Mutating a nanobody against FeoA

The target is the iron transporter FeoA: MARTVDDLQPGESGIVKKHRVHGSLGKHLREMGLINGTAIKLERRAPLGYPVEIRIQGFSLALRKEEAQAIELQ

The starting nanobody, numbered sequentially along its chain: EVQLVESGGGLVQPGGSLTLSCAASGSTFILDFMAWYRQAPGKKRELVAGITRSGLTIYMDSVKGRFTISRDNAKNSVYLQMNSLRAEDTAVYYCAADTGSPILREYWGQGTLVTVSS

The two are predicted to dock like this:
């Protein structure tokens, strides 16, 4: 079972292995550095658990559960 | 044929606010990813903020907390509320959008100039 961004706690970081985010969002995420070896940090969770705010390489993203589960960590 | 038309640029003092608007026309379907990029003289074009059809947002760190991206899917429009503007925000701002899967096509507007100067 693969570890994903959805498994991070607020303030915790992981190293990206790969992601399965489809479409134009996936392309833009890869261009911003959501690729193997890049550090990613979960900054906070909304009160109901989602969306989650992550940070990578100078950008902040608000992710739903399915996007957070689509980003696999090393 | 999709056309993106930006509006709302102008001259503003530091600390001021502007709202950029971008309307898409000619599309028979809702665009997927919509975004604002900017390019200052002598610099590379950079992503400022993006938003998906479902409302997922992306912000560059230097604008987070000051800029808010939003969209109206019924109008295929995207907006950028820019608050607490600084001189370094001076740039030509471009609206961009794409169709997403299965066939990715990208569209760009003509740009609107934002000048932040005292």
């Amino acid at each position: 079972m693969a570890r994903t961004v959805d498994d991070l706690q607020p303030g915790e970081s992981g190293i990206v292995k790969k992601h399965r985010v489809h479409g134009s969002l996936g392309k833009h995420l890869r261009e911003m550095g959501l690729i193997n070896g890049t550090a990613i940090k979960l900054e906070r969770r909304a009160p109901l658990g989602y969306p989650v705010e992550i940070r990578i390489q100078g950008f902040s993203l608000a992710l739903r559960k399915e996007e957070a589960q689509a980003i696999e960590l090393q | 044929e999709v056309q993106l038309v930006e509006s709302g640029g102008g001259l503003v003092q530091p600390g001021g606010s502007l709202t950029l608007s971008c309307a898409a026309s000619g599309s028979t379907f809702i665009l997927d990813f919509m975004a604002w990029y900017r390019q200052a003289p002598g610099k590379k074009r950079e992503l400022v903020a993006g938003i998906t059809r479902s409302g997922l947002t992306i912000y560059m760190d230097s604008v987070k907390g000051r800029f808010t991206i939003s969209r109206d899917n019924a109008k295929n429009s995207v907006y950028l509320q820019m608050n607490s503007l600084r001189a370094e925000d001076t740039a030509v701002y471009y609206c961009a959008a794409d169709t997403g899967s299965p066939i990715l096509r990208e569209y760009w507007g003509q740009g609107t100039l934002v000048t932040v100067s005292s």

All structures and binding effects here are computed predictions, not measurements.

1. We begin with S54E/L56I/Y59L/S101L on the starting design, our first template (the best design so far). Binder Leu56 rests against target Leu25, Ala62, Leu63 and Glu67, Tyr59 shares a backbone hydrogen bond with target Ser60, and the two serines graze target Arg64 and Gly23. True or false: these mutations change predicted binding very little? True, so the template stays. Glu54 and Leu101 settle against the residues the serines grazed, while Ile56 loses target Ala62 and Leu63, so gains and losses may cancel. Leu59 keeps the backbone bond.

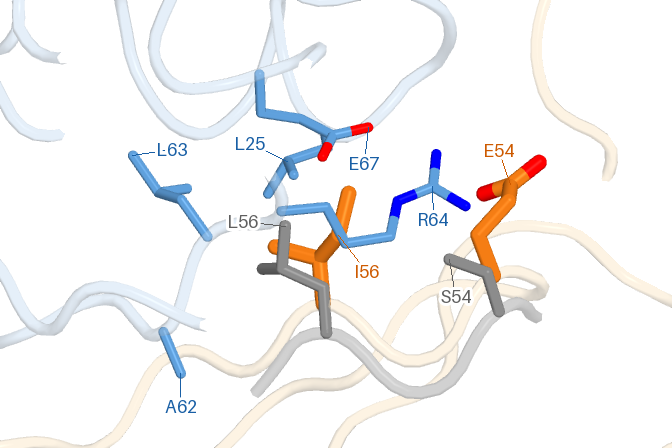
L56I and S54E beside target Leu25, Ala62, Leu63, Arg64 and Glu67, with old side chains gray, new ones orange and target residues blue. Each close-up shows one of several predicted models, with close polar atoms joined by dashes; the text goes by what most predictions agree on, which may be fewer bonds.

2. S54L/S101R replaces only those serines, at the edge of target Arg64 and Gly23. Does it leave the nanobody binding better or worse than the template? Neither; predicted binding is about equal, and the template stands. Leu54 still only brushes target Arg64 and Arg101 finds no lasting partner, so the extra bulk apparently adds little interface.

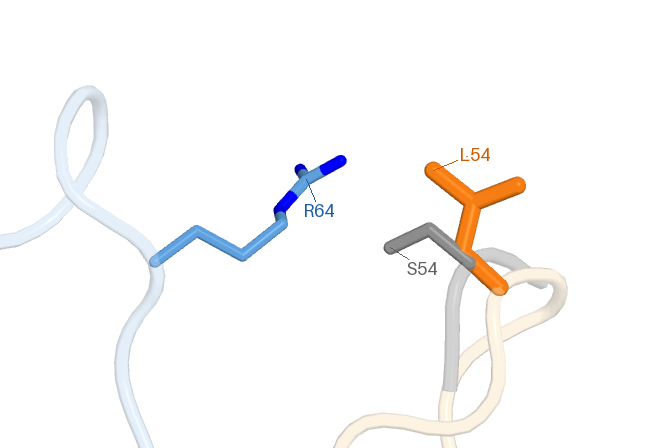
S54L beside target Arg64.

3. Binder Asp98 hydrogen-bonds to target Ser24 and His28, and Leu104 lies against target Ser24 and Lys27. Is D98A/L104Y harmful or helpful to the complex? Very harmful, the prediction says. The variant cannot be placed reliably on the target. Alanine cannot make aspartate's side-chain hydrogen bonds, and tyrosine may crowd the target helix, but either could be responsible.

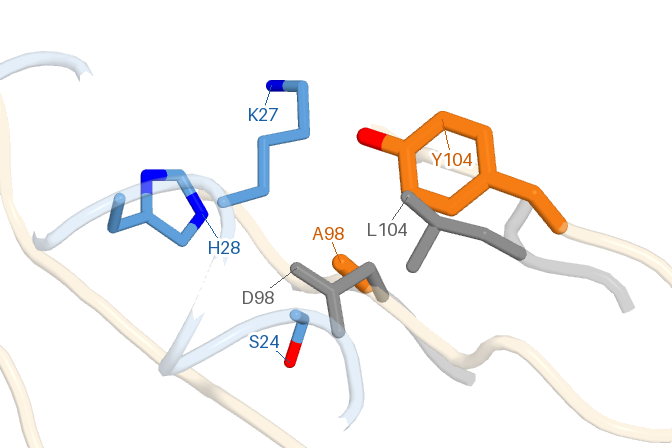
D98A and L104Y laid onto the template's pose, with target Ser24, Lys27 and His28.

4. Binder Thr57 bonds backbone to backbone with target Ala62, while Glu106 forms a salt bridge with target Lys27. Is T57A/E106Y likely to strengthen binding? No, it is predicted to weaken it greatly. No dependable binding arrangement emerges. Losing the charge pair may matter, as may trading strand-friendly threonine for alanine.

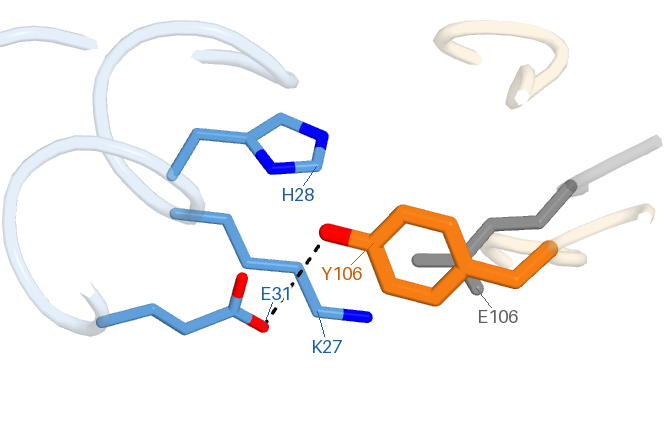
E106Y with target Lys27, His28 and Glu31.

5. L56Y/I58L alters two hydrophobic contacts: Leu56 on the patch around target Leu25 and Leu63, and Ile58 on target Met32, Phe59 and Leu61. Is this variant worse at binding than the template? Yes, it is computed to be far worse. Its position is too uncertain for us to read contacts. A tyrosine ring may be too large at 56, though it is not tested alone.

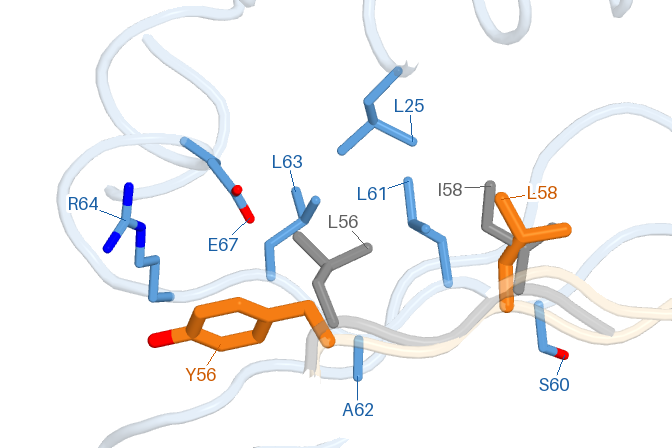
L56Y and I58L near target Leu25, Leu61, Leu63 and Glu67.

6. F33N/L56I/I58L/G100E changes the same pair, plus Phe33, which leans on target His28, and Gly100, which skims target Ser24. Weaker or stronger: the binder with these mutations? Much weaker, by prediction, and with no trustworthy model of the complex. Removing the ring from beside target His28 is one plausible cause among several.

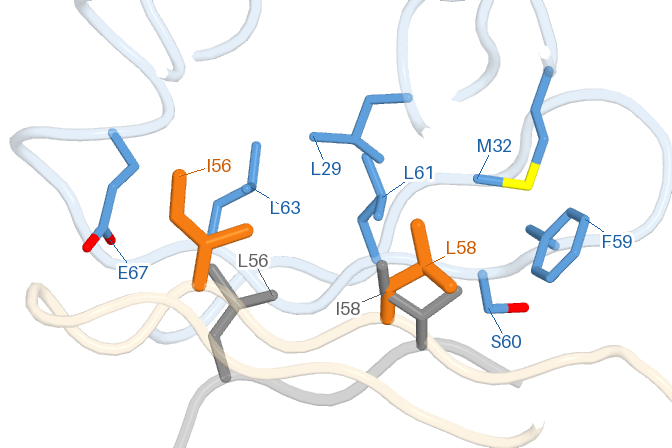
I58L and L56I near target Met32, Phe59, Leu61 and Leu63.

7. F33L/S101L also removes the ring that meets target His28, along with the serine near target Gly23. True or false: binding hardly differs from the template's? False; predicted binding deteriorates sharply, and the variant has no convincing placement. Because Leu101 is tolerated in trial 1, suspicion falls on position 33, where a flat aromatic face may suit the target histidine better than a branched chain does.

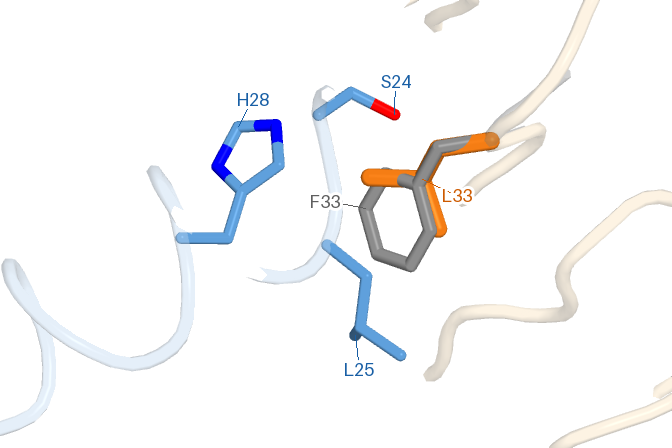
F33L with target Ser24, Leu25 and His28.

8. Binder Leu56 touches target Leu25, Ala62, Leu63 and Glu67, whereas Thr57 offers only its backbone bond to target Ala62. Does L56M/T57W leave binding better or worse? Far better in the prediction, and this becomes the template. Trp57 keeps the bond and spreads across target Glu53, Ser60, Leu61 and Ala62, while Met56 meets target Ala62, Leu63 and Arg64. Binder Asp61 adds a hydrogen bond to the backbone of target Ser60. The broad indole probably covers strand surface that threonine leaves bare, though flexible methionine may share the credit.

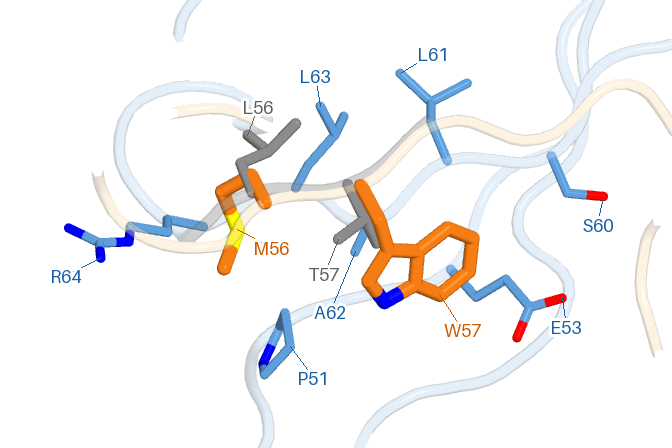
L56M and T57W with target Pro51, Glu53 and Ser60 through Arg64.

9. In this template, Ser54 hydrogen-bonds to target Arg64, Tyr59 to target Ser60, and Asp98 to target Ser24 and His28; Leu104 touches target Ser24 and Lys27. Is S54Q/Y59W/D98Y/L104H harmful or helpful? It is predicted to be severely harmful. With no reliable structure, we can only suspect that tyrosine fits poorly where the small aspartate bonds to the helix.

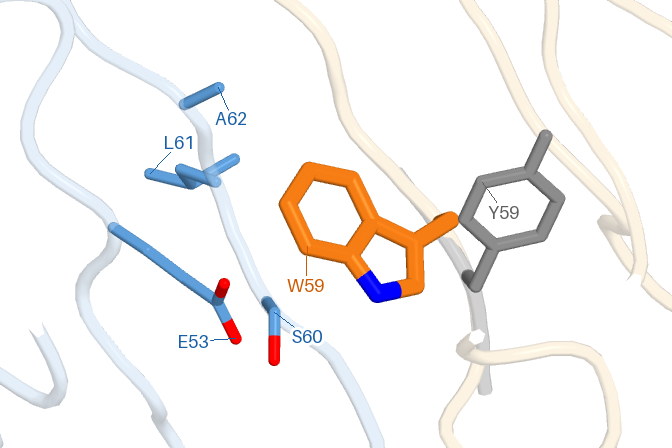
Y59W with target Glu53, Ser60, Leu61 and Ala62.

10. R53I/M56L/W57T/I58L reverts the pair covering the target strand around Ala62. It also replaces Arg53, which has no stable contact, and Ile58, on target Met32, Phe59 and Leu61. Is it likely to strengthen binding? No, modelled binding is far weaker. Thr57 retains only the backbone bond, Leu56 shifts to target Arg64 and Glu67, and Leu58 lacks contact with target Phe59. Uncovering the strand is the likeliest cost.

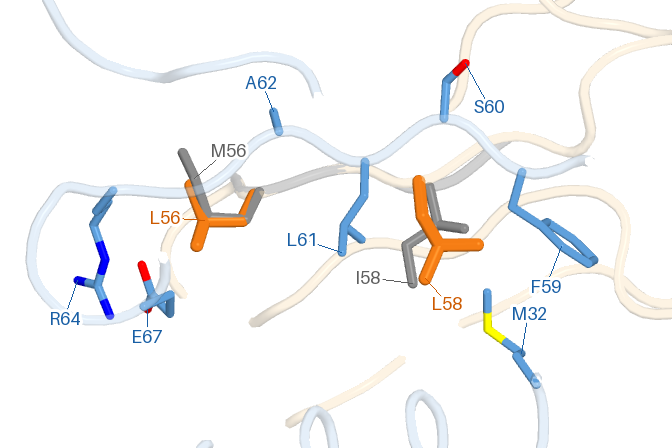
I58L and M56L near target Met32, Phe59, Leu61, Arg64 and Glu67.

11. Binder Trp57 covers target Glu53 and Ser60 through Ala62, and Tyr59 pairs with the backbone of target Ser60. Is the W57F/Y59F variant worse at binding than the template? Yes, it is predicted to be much worse. Both backbone bonds survive, but Phe57 reaches only target Ala62, and binder Met56 slips off target Arg64. This suggests that tryptophan's size matters beyond its aromaticity, although the lost hydroxyl at 59 may contribute.

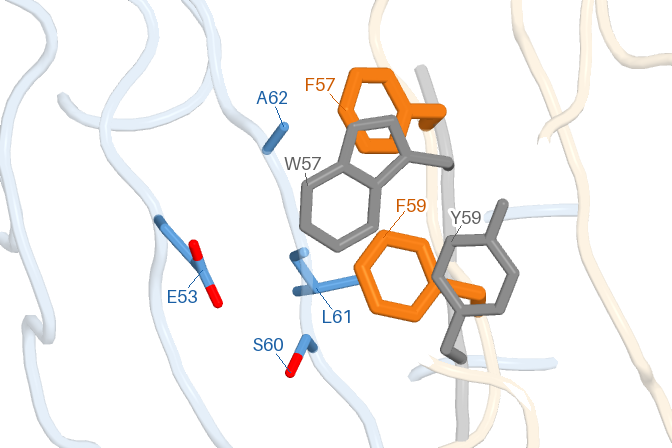
W57F and Y59F with target Glu53, Ser60, Leu61 and Ala62.

12. M56L/W57T/D98E/E106Q reverts the strand-covering pair, lengthens the aspartate bonded to target Ser24 and His28, and neutralizes the partner of target Lys27. Weaker or stronger? Far weaker, as computed. Thr57 again lacks tryptophan's packing, Glu98 keeps a hydrogen bond only to target His28, and Gln106 loses its partner. Both the strand and the helix seem less well held, so blame cannot be divided.

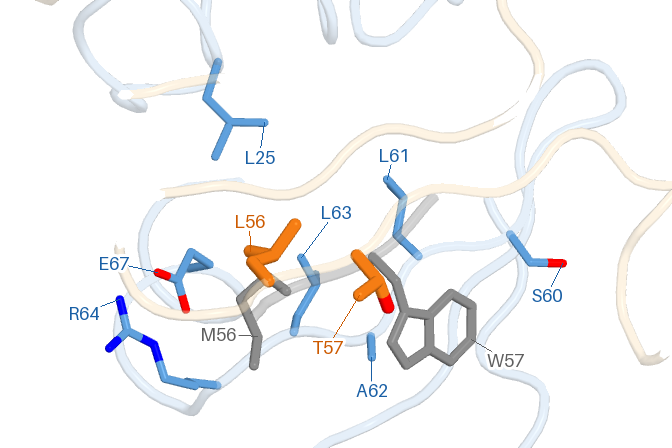
M56L and W57T near target Leu25, Ala62, Leu63 and Glu67.

13. Binder Ser54 has a backbone hydrogen bond with target Arg64, and Gly100 just reaches target Ser24. True or false: S54Q/G100I changes binding very little? False; predicted binding improves, and both mutations enter the template. Yet Gln54 only grazes target Arg64 and Ile100 has no persistent contact, so the contacts do not explain this gain.

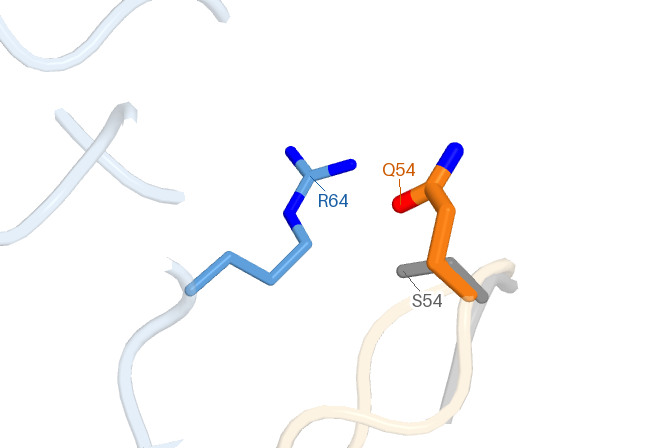
S54Q beside target Arg64.

14. Of the residues replaced in F29Y/G55Q/I58L/T99I, only Ile58 steadily touches the target, at Met32, Phe59 and Leu61. Does this variant bind better or worse than the template? Better, by prediction, and all four mutations are carried forward. Leu58 keeps the same partners, and the other three still make no lasting contact. Binder Asp32 gains a hydrogen bond to the backbone of target Ser24, while Leu47 and Asp61 lose some contacts. The loops may settle differently, but no single mutation can take credit.

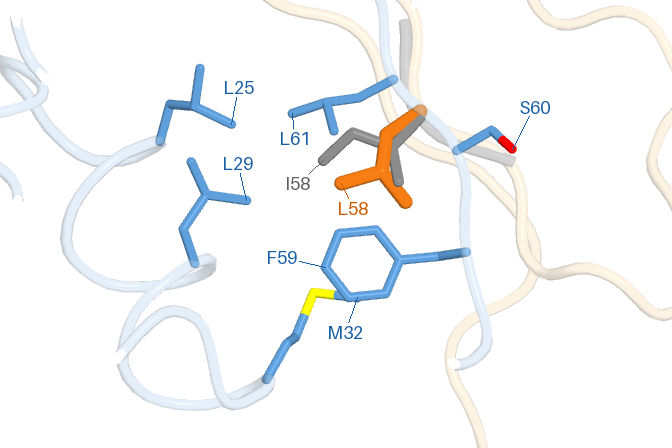
I58L near target Leu29, Met32, Phe59 and Leu61.

15. Binder Phe33 now meets target Ser24, Leu25 and His28, Asp98 bonds to target Ser24 and His28, Tyr59 pairs with target Ser60, and Ile100 has no steady partner. Is F33Y/Y59F/D98E/I100T harmful or helpful? Harmful, in the prediction. Glu98 gains a salt bridge with target Lys27 and Thr100 touches target Gly23 and Ser24, but Tyr33 loses target Leu25, and binder Asp32 loses its hydrogen bonds to target Ser24. The new contacts may come at the price of a poorer fit on the helix.

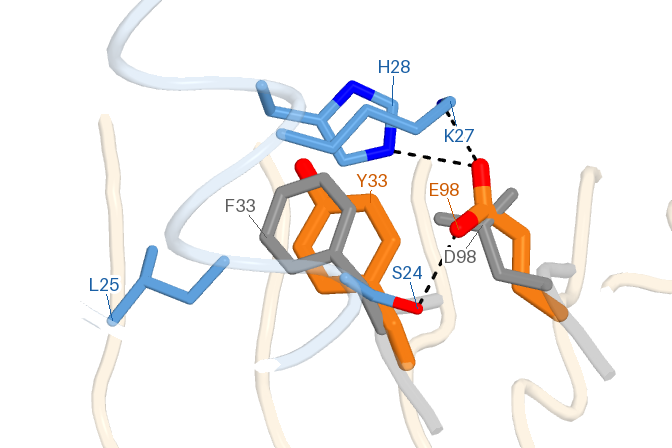
D98E and F33Y with target Ser24, Leu25, Lys27 and His28.

16. Binder Asp32 bonds to target Ser24, Met56 and Trp57 cover the strand around target Ala62, and Leu58 sits on target Met32, Phe59 and Leu61. Is D32Y/M56L/W57T/L58A likely to strengthen binding? No, expected binding falls steeply, and no credible complex is found. Shedding polar bonds and hydrophobic bulk together probably leaves too little to hold the nanobody in place.

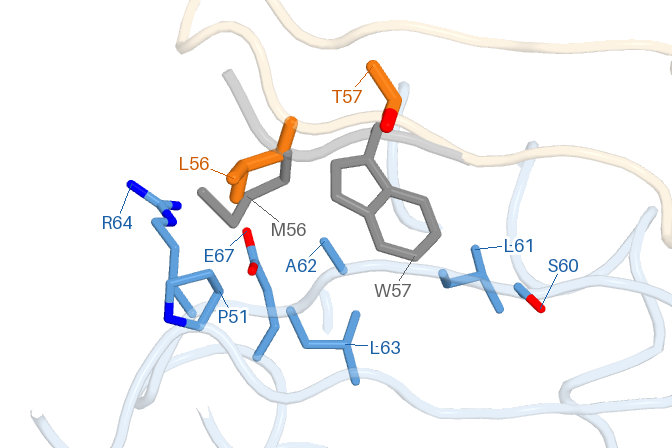
M56L and W57T near target Pro51, Ser60 through Arg64, and Glu67.

17. Y59A/L104V shrinks Tyr59, backbone-bonded to target Ser60, and Leu104, which rests on target Ser24. Is this variant worse at binding than the template? Yes, far worse as modelled. Ala59 keeps the bond and Val104 touches target Ser24 and Lys27, so local contacts explain little. Binder Met56, however, trades target Pro51 and Ala62 for Leu25 and Glu67. Perhaps a sizeable side chain at 59 braces this stretch of the nanobody.

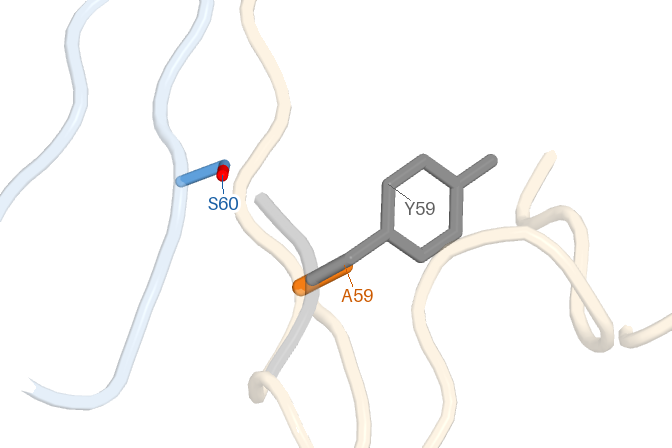
Y59A beside target Ser60.

18. Binder Leu58 occupies the hydrophobic patch around target Met32, Asp98 bonds to target Ser24 and His28, Leu104 touches target Ser24, and Glu106 now only skims target His28. Weaker or stronger: the binder with L58H/D98R/L104T/E106A? Much weaker, the prediction says. His58 hydrogen-bonds to target His28 but leaves target Phe59, and Arg98 pairs with target Glu31 but gives up aspartate's hydrogen bonds. Binder Phe33 also loses target Ser24 and Leu25. The new polar links apparently cannot repay these losses.

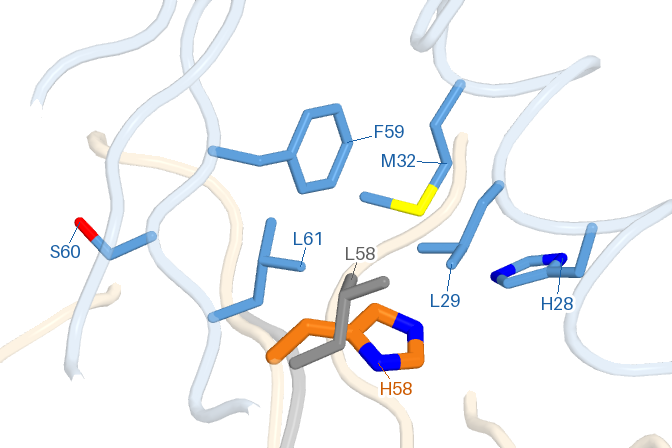
L58H near target His28, Met32, Phe59 and Leu61.

The best design comes from trial 14, carries F29Y/S54Q/G55Q/L56M/T57W/I58L/T99I/G100I, and is predicted to bind far better than the start: EVQLVESGGGLVQPGGSLTLSCAASGSTYILDFMAWYRQAPGKKRELVAGITRQQMWLYMDSVKGRFTISRDNAKNSVYLQMNSLRAEDTAVYYCAADIISPILREYWGQGTLVTVSS

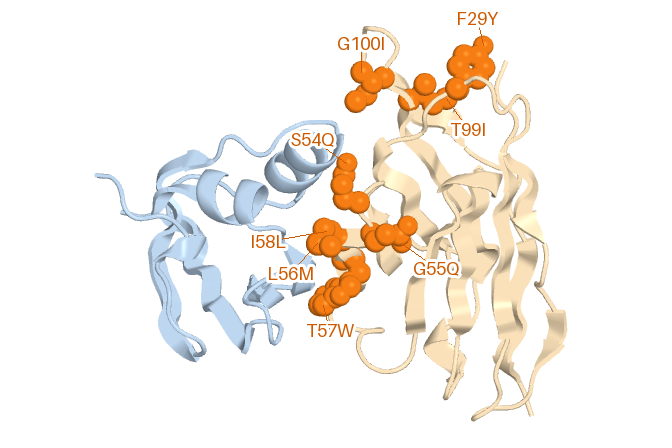
The final complex, with the target pale blue, the binder pale orange and side chains that differ from the start as orange spheres.

What, then, does FeoA want from a binder? The predictions favor a backbone that pairs with target Ala62, Ser60 and Gly58 through binder positions 57, 59 and 61. Along that stretch they favor methionine at 56 together with broad tryptophan at 57, leucine or isoleucine at 58 on the hydrophobic patch, and keeping tyrosine at 59. Binder Asp61 and Lys64 add salt bridges to target Arg55 and Glu53, though no trial tests them.

Against the target helix bearing Ser24 and His28, the predictions favor phenylalanine at binder position 33, short hydrogen-bonding aspartates at 32 and 98, and leucine at 104. Position 54 tolerates varied side chains. They disfavor shrinking Trp57, putting a tiny or polar residue at 58, and trading Asp98 for a longer side chain, even one that gains a salt bridge. Since every trial combines mutations, each single-position preference remains an inference.